# Substitutions in a minibinder against a Hymenobacter TonB C-terminal domain-containing protein

A loop tyrosine, offering both an aromatic face and a hydroxyl group, is the most distinctive residue of the site considered here. The target is a TonB C-terminal domain-containing protein from Hymenobacter, and the binder is a helical miniprotein of 93 residues.

Target sequence: MQRPVTLLFALLLAGAAHPARAQQTSSLAGTPDTDSAAPPAAEGSPAATDAKSPTLYYAADVMPSFPGGAPAQLAFLREKLHFPDEALRRGLSGKVLVQFIVDERGHLLDPKVVRGLGPDLDAEALRLVRIMPWWTPGLVGGQPVKVQMTLPIVFRALE

Starting binder sequence: SELYELLEFFNLLYDILGQGLADYLFIEDEEDFEKTKESYKKMREEGKIEKLKELHAKGKAKEIYELLKEYSISEEQKEIFQIFIDSIEEFDQ

This is the structural model for those sequences.
Amino acid sequence: MQRPVTLLFALLLAGAAHPARAQQTSSLAGTPDTDSAAPPAAEGSPAATDAKSPTLYYAADVMPSFPGGAPAQLAFLREKLHFPDEALRRGLSGKVLVQFIVDERGHLLDPKVVRGLGPDLDAEALRLVRIMPWWTPGLVGGQPVKVQMTLPIVFRALE
Amino acid sequence: SELYELLEFFNLLYDILGQGLADYLFIEDEEDFEKTKESYKKMREEGKIEKLKELHAKGKAKEIYELLKEYSISEEQKEIFQIFIDSIEEFDQ
């Protein structure tokens, strides 16, 4: 049954959890904003840290997010989702889990279905991910990194 | 303070899984939410909340999913965390 209390509770958590500014970024950022454009003067510092950085992260200090956050992501899905006619006629409903990588610039790479609902819904879930705007990239140590994400795409046929 | 501790646990889950998946697995269903609170209490009593924080800080994603799988509240959670474990192993090939 519907959980409006759960939605309100999740909004409280999202307010604390999603913007790293609310919980983590102040300690990770470290420096004031005055000349925050990472100037070349830090060239002698260990800015060349990729020797210890993995190519792909599965968790981060700040996870990637849809631009505008969860409300914008929901609006995008409501606007762009095309329920395939055959799946609709069969009454198929559920969630397709799509795994993809968000790169350092926010590009969504290599989407694949890791738990599907059949070829029609799986194809639509992949299409939706491919047309999403660039995401806000994930951060580790204040640096943008590639992060593997799994996103549930909800299909509700006749509900 | 118990409320704050539970909120910190959910914030950690959001940092590990992203909001959409964490909401789906732990929060949206009222029965799942109640089971999650009981699982959290068990994890806390066994020192696993601090272990989870340590694994997250070190970026030990496979161990994180193995720990979450051990304390799963449902067969669905076990299956999903196993998919994530398998995905990490395949990528490392």
């Amino acid at each position: 049954m519907q959980r409006p209390v759960t939605l309100l509770f999740a909004l409280l958590l999202a307010g604390a959890a999603h913007p790293a500014r609310a919980q983590q970024t102040s300690s990770l950022a470290g420096t004031p904003d005055t000349d925050s454009a990472a100037p070349p003067a830090a060239e002698g510092s260990p800015a060349a840290t990729d020797a210890k950085s993995p190519t792909l992260y599965y968790a981060a200090d700040v996870m990637p997010s849809f631009p505008g956050g969860a409300p914008a992501q929901l609006a995008f899905l409501r606007e762009k989702l095309h329920f395939p006619d055959e799946a609709l006629r069969r009454g198929l409903s559920g969630k397709v889990l799509v795994q993809f990588i968000v790169d350092e610039r926010g590009h969504l790479l290599d989407p694949k279905v890791v738990r599907g609902l059949g070829p029609d819904l799986d194809a639509e879930a992949l299409r939706l991910v491919r047309i999403m705007p660039w995401w806000t990239p994930g951060l580790v140590g204040g640096q943008p990194v590639k992060v593997q994400m799994t996103l549930p795409i909800v299909f509700r046929a006749l509900e | 303070s118990e409320l704050y501790e539970l909120l910190e646990f959910f914030n950690l889950l959001y940092d590990i899984l992203g909001q959409g998946l964490a909401d789906y697995l732990f929060i949206e269903d009222e029965e799942d939410f109640e089971k999650t609170k009981e699982s959290y209490k068990k994890m806390r009593e066994e020192g696993k909340i601090e272990k989870l924080k340590e694994l997250h800080a070190k970026g030990k994603a496979k161990e994180i999913y193995e720990l979450l799988k051990e304390y799963s509240i449902s067969e669905e959670q076990k299956e999903i965390f196993q998919i994530f474990i398998d995905s990490i192993e395949e990528f490392d090939q």

All structures and outcomes are computed from models of the interface, not measured. Each mutant is compared with the parent, the best design up to that point, and all substitutions are in the binder. The first parent is the starting design, which has no reliably predicted position on the target.

## 1. Mutant Y24W/D29E

Versus the parent, Y24W/D29E is predicted to bind about equally well. Binder Trp24, in helix 2, rests against target Lys95, Leu97 and Pro152, while the binder's loop residue Glu29 grazes target Val5. A broad ring plausibly suits these strand residues, but the pair brings no net advantage and is not retained.

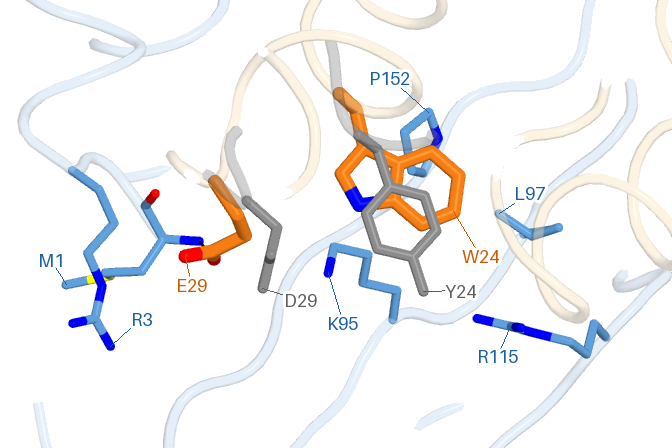
Y24W/D29E near target Lys95, Leu97, Arg115 and Pro152, with old side chains in gray, new ones in orange and target residues in blue. The close-ups each come from a single predicted structure, whose polar contacts are dashed; the description keeps to bonds found in a majority of the models.

## 2. Mutant I16V/F84N

If the binder undergoes I16V/F84N, its complex is expected to form about as readily as before. Val16, in helix 1, lightly contacts target Tyr58, Ala59 and Met63, and Asn84, in helix 6, hydrogen-bonds to target Thr150. Both substitutions remove nonpolar surface, which may offset that bond. Neither is kept.

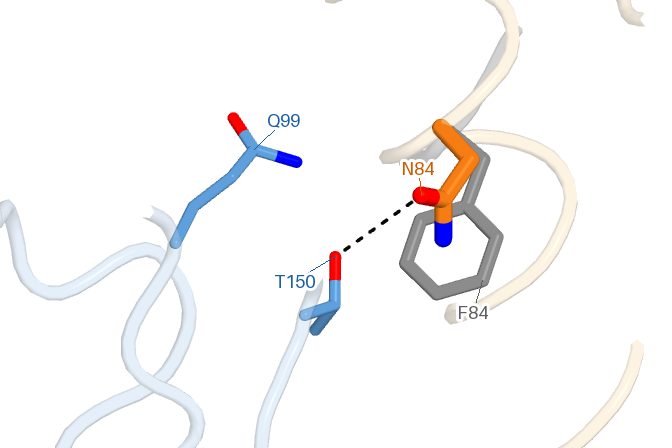
F84N with target Gln99 and Thr150.

## 3. Mutant L17I/E28R

The L17I/E28R mutant seems, in the model, to bind less strongly than the parent. It places a β-branched residue in helix 1 and reverses a charge in a binder loop. Neither design can be placed reliably on the target, so contacts cannot explain the decline. The starting design remains the parent.

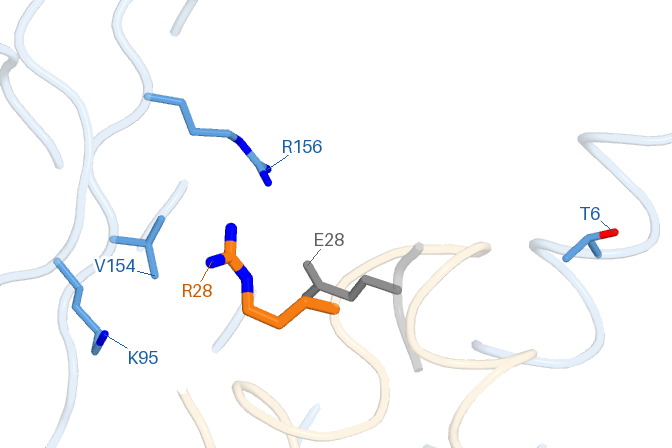
E28R with target Thr6, Lys95, Val154 and Arg156.

## 4. Mutant D15N

As for D15N, the binder ends up with better predicted binding. The complex now has a defined arrangement, in which Asn15 of helix 1 brushes target Ala60, Asp61 and Met63. Asparagine keeps the shape of aspartate but is neutral and can donate hydrogen bonds, so it probably relieves repulsion from target Asp61 and nearby backbone carbonyls. This mutant becomes the parent.

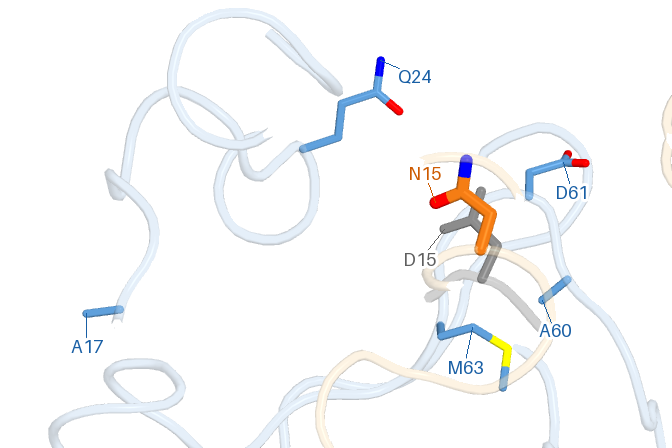
D15N with target residues including Ala60, Asp61 and Met63.

## 5. Mutant D23L/A61V

The modelled grip of D23L/A61V on the target loosens. In the parent, Asp23 of helix 2 has no consistent partner, and Ala61 of helix 5 just reaches target Tyr58. The mutant loses its defined placement. Valine may crowd the tyrosine, although an effect of D23L cannot be excluded, and both substitutions are dropped.

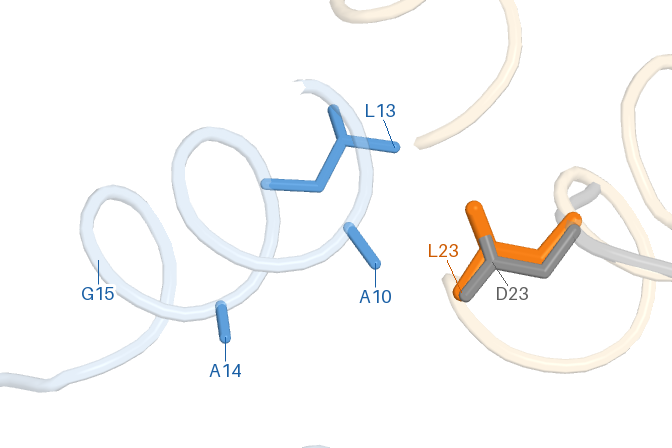
D23L with target Ala10, Leu13, Ala14 and Gly15.

## 6. Mutant H56I

Compared with the parent, H56I is predicted to bind about as well. His56, in helix 4, hydrogen-bonds to the backbone of target Ala60, whereas the nonpolar isoleucine makes no lasting contact. The binder shifts and its Phe33 meets target Val5, which may compensate for the lost bond. The parent keeps His56.

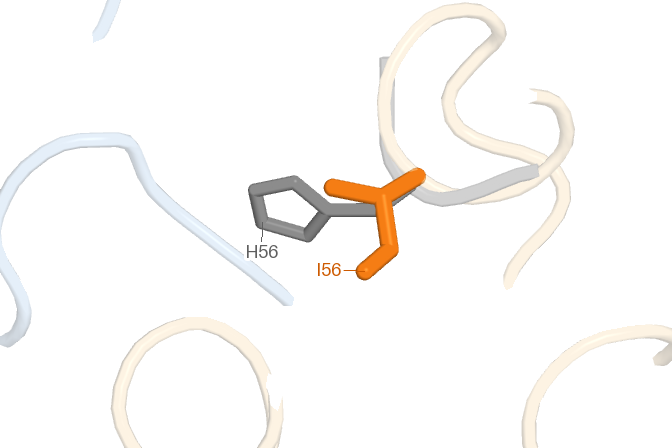
H56I, with the old binder laid onto the new pose and no target residue close enough to be drawn.

## 7. Mutant L7F

With L7F, the complex is expected to form about as readily as the parent's. Leu7, in helix 1, lies against target Leu8 and Leu11, but phenylalanine finds no stable partner. The binder moves, and its Phe91 leaves target Tyr58. The lost contacts appear to contribute little, and the parent is unchanged.

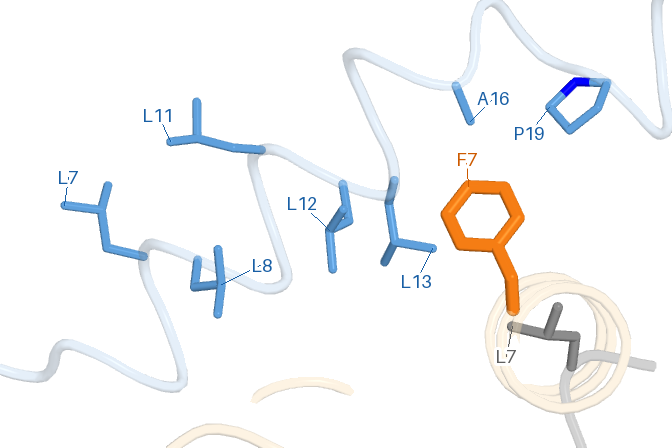
L7F with target residues including Leu7, Leu8, Leu11 and Leu12.

## 8. Mutant I80Y

In the prediction, I80Y appears to bind less strongly than the parent. Ile80, in helix 6, makes a hydrophobic contact with target strand residue Leu97, and with tyrosine the binder's position becomes uncertain. A longer, rigid side chain with a polar tip probably fits this aliphatic contact poorly. Ile80 stays.

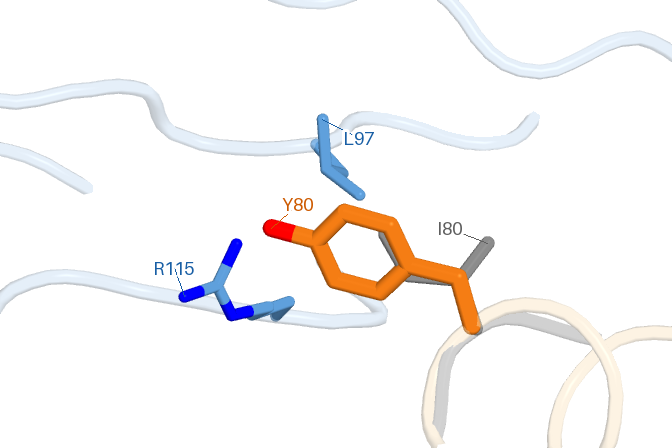
I80Y laid onto the earlier design's pose, with target Leu97 and Arg115.

## 9. Mutant I88V

I88V leaves the binder with about the same computed binding as before. At this helix 6 position, isoleucine and valine both sit against target Tyr58. The binder repositions so that its Tyr65 also leans on that tyrosine, perhaps making up for the smaller side chain. The substitution is not carried forward.

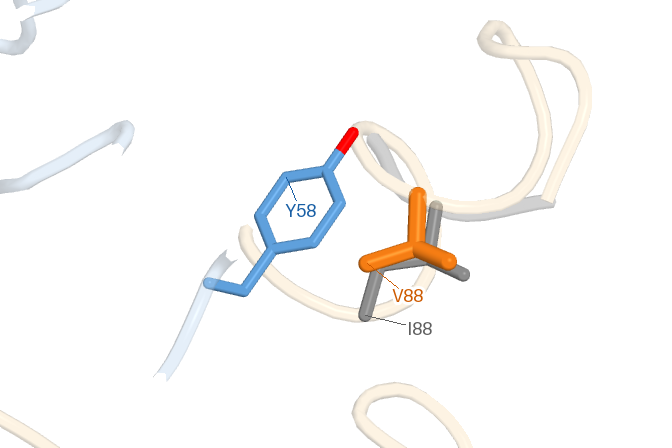
I88V with target Tyr58.

## 10. Mutant L3V

The predicted grip of L3V neither tightens nor loosens appreciably. Although the binder shifts, neither leucine nor valine at this early helix 1 position engages the target consistently. The position probably lies outside the main interface, and the parent stands.

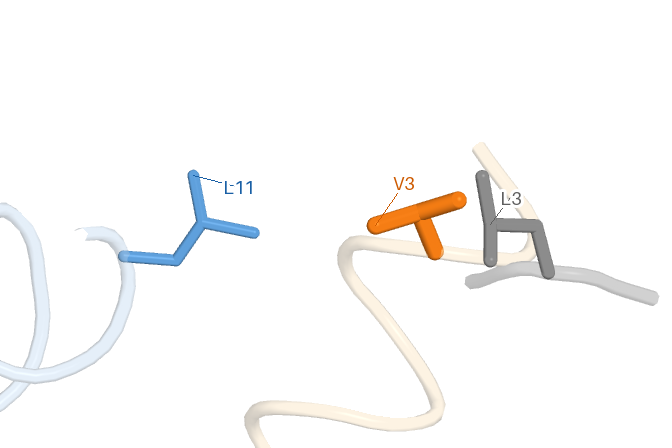
L3V with target Leu11.

## 11. Mutant L17K

Versus the parent, L17K is predicted to bind far worse. Leu17, in helix 1, only skims target Met63, yet the lysine mutant has no dependable placement. So slight a contact does not explain so large a loss. Leucine may instead support the binder's own packing beside the interface, where a charge would be costly. Leu17 is retained.

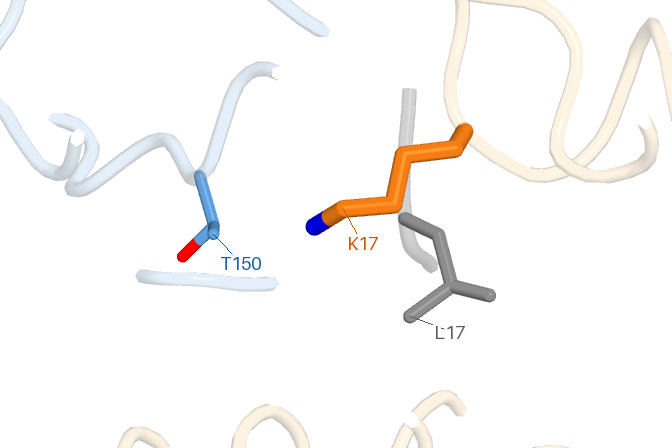
L17K with target Thr150.

## 12. Mutant L7E

If the binder takes L7E, the modelled complex forms about as readily. Glutamate gives up the helix 1 contacts of Leu7 with target Leu8 and Leu11, but the binder shifts and its Leu3 settles against target Leu8. Together with L7F, this suggests that binder position 7 tolerates very different chemistries. The parent is unchanged.

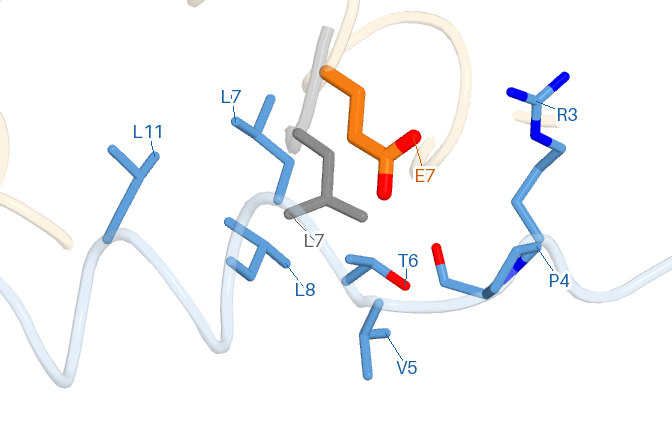
L7E with target residues including Arg3, Val5, Leu8 and Leu11.

## 13. Mutant G18A

It seems from the model that G18A binds less strongly than the parent. Gly18, in a binder loop, makes glancing contact with target Met63, and the alanine mutant cannot be positioned with confidence. The added methyl group may crowd the target, or the turn may need backbone angles that favor glycine. Gly18 stays.

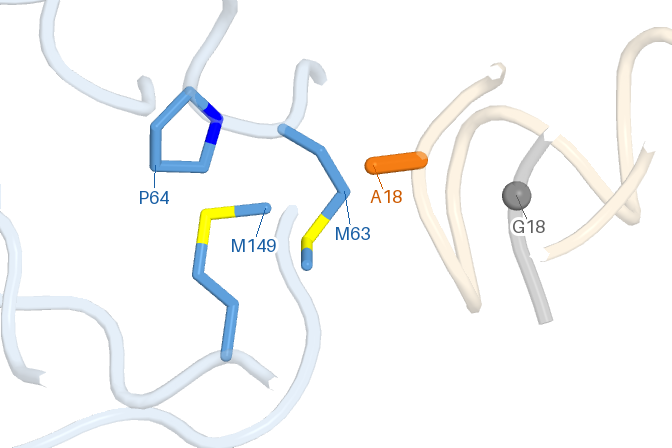
G18A with target Met63, Pro64 and Met149.

## 14. Mutant A57R/F84L

As for A57R/F84L, the binder ends up with far better predicted binding. Position 57, in helix 4, has no persistent target contact before or after. In helix 6, Phe84 presses on target Thr150, whereas Leu84 only lightly meets target Gln99 and Thr150. The binder shifts, its Glu90 gains a salt bridge with target Lys112, and its Phe91 leaves target Tyr58.

The smaller leucine may let helix 6 settle more favorably on the target strands, but neither substitution is tested alone, so the gain belongs to the pair. Both join D15N in the new parent.

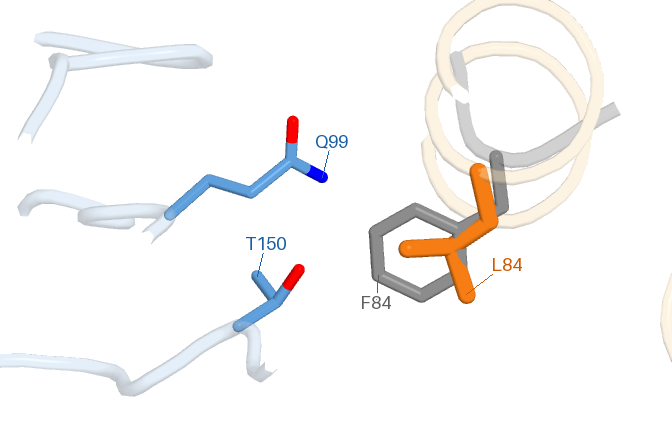
F84L with target Gln99 and Thr150.

## 15. Mutant F91N

The computed grip of F91N on the target tightens. Phe91, in helix 6, rests on target Leu56, whereas Asn91 hydrogen-bonds to target Tyr58 and Gln148 as the binder adjusts its position. A small amide seems to suit this spot because it pairs with polar groups that a phenyl ring cannot satisfy. F91N is added to the parent.

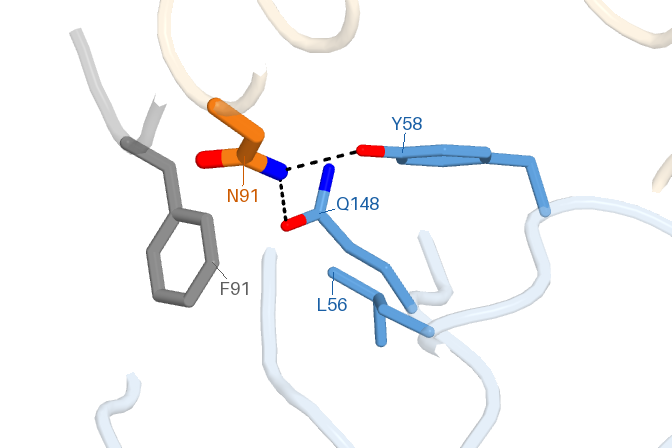
F91N with target Leu56, Tyr58 and Gln148.

## 16. Mutant I88A

Relative to the parent, I88A is predicted to bind far worse. Ile88 of helix 6 lies against target Tyr58, which alanine scarcely reaches. The binder moves and its Leu84 closes on target Thr150, but its Tyr24 leaves target Leu97 and its Tyr65 loses a hydrogen bond to the target Tyr58 backbone. Since valine is tolerated in an earlier parent, position 88 probably needs a minimum of nonpolar bulk. Ile88 is kept.

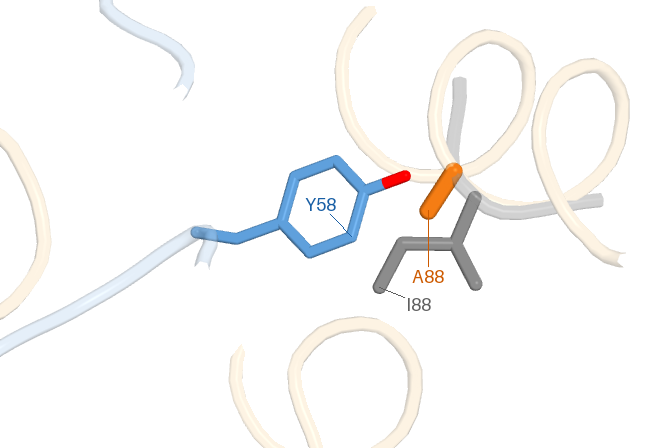
I88A with target Tyr58.

## 17. Mutant Y14F/L21R

If the binder undergoes Y14F/L21R, its complex is expected to form less readily. In helix 1, Tyr14 grazes target Met63, while Phe14 lies on target Leu13. In helix 2, the close contact of Leu21 with target Thr150 gives way to faint contacts of Arg21 with target Met63 and Met149 through Pro152.

In the shifted complex, binder Tyr24 trades target Lys95 and Leu97 for Val154, and binder Asn15 loses its backbone hydrogen bond with target Ala60. New packing of binder Leu84 on target Thr150 and binder Asn91 on target Tyr58 apparently fails to compensate. A charge on this largely nonpolar patch is a plausible cause, though L21R is not isolated. Neither substitution is kept.

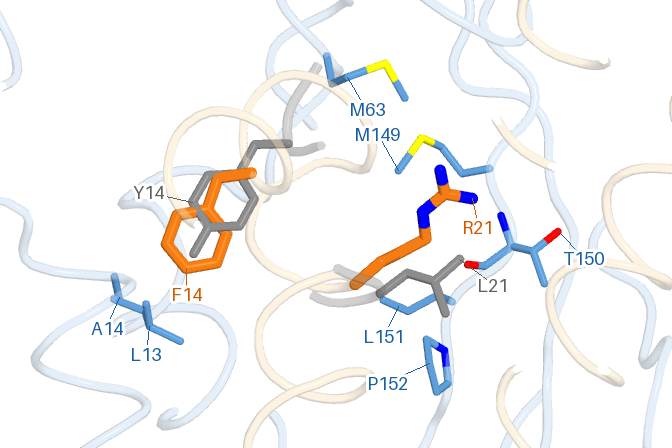
Y14F/L21R with target residues including Leu13, Met63, Met149, Thr150 and Pro152.

## The best design and what the target favors

The best design of the series is D15N/A57R/F84L/F91N. It is predicted to bind far better than the starting design, through a confidently modelled interface.

Final binder sequence: SELYELLEFFNLLYNILGQGLADYLFIEDEEDFEKTKESYKKMREEGKIEKLKELHRKGKAKEIYELLKEYSISEEQKEIFQILIDSIEENDQ

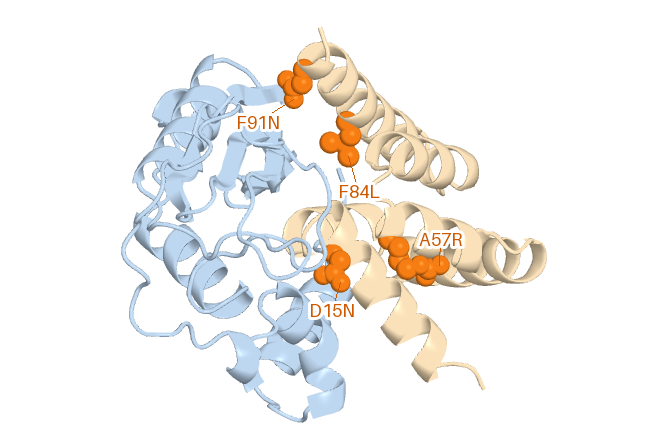
The whole final complex, with the target in pale blue, the binder in pale orange and side chains that differ from the start as orange spheres.

Along the target loop from Tyr58 to Met63, the predictions favor compact nonpolar packing and neutral hydrogen-bonding groups. Binder Ala61 and Ile88 rest on target Tyr58, binder Tyr65 bonds to its backbone, and binder Asn91 bonds to both it and target Gln148. Binder Asn15 bonds to the target backbone at Ala60 and Asp61. Binder His56 also bonds to target Ala60 but appears replaceable.

On the target strands, the models favor aliphatic side chains, with binder Leu21, Ile80 and Ile83 on target Thr150, Leu97 and Val114, respectively. Leucine at binder position 84 is favored in combination with Arg57. The ring of binder Tyr24 covers target Lys95, Leu97 and Pro152. Polar pairs complete the interface: binder Glu28 with target Lys95, binder Tyr24, Glu76 and Glu79 with target Arg115, and binder Ser87 with target Gln99 and Gln148. Several of these preferences rest on modelled contacts alone.

In the binder, the predictions argue against aspartate at position 15, lysine at 17, alanine at 18 or 88, and tyrosine at 80. Arginine at 21 or 28 and valine at 61 are also suspect, though only from paired substitutions. Positions 3 and 7 appear to matter little.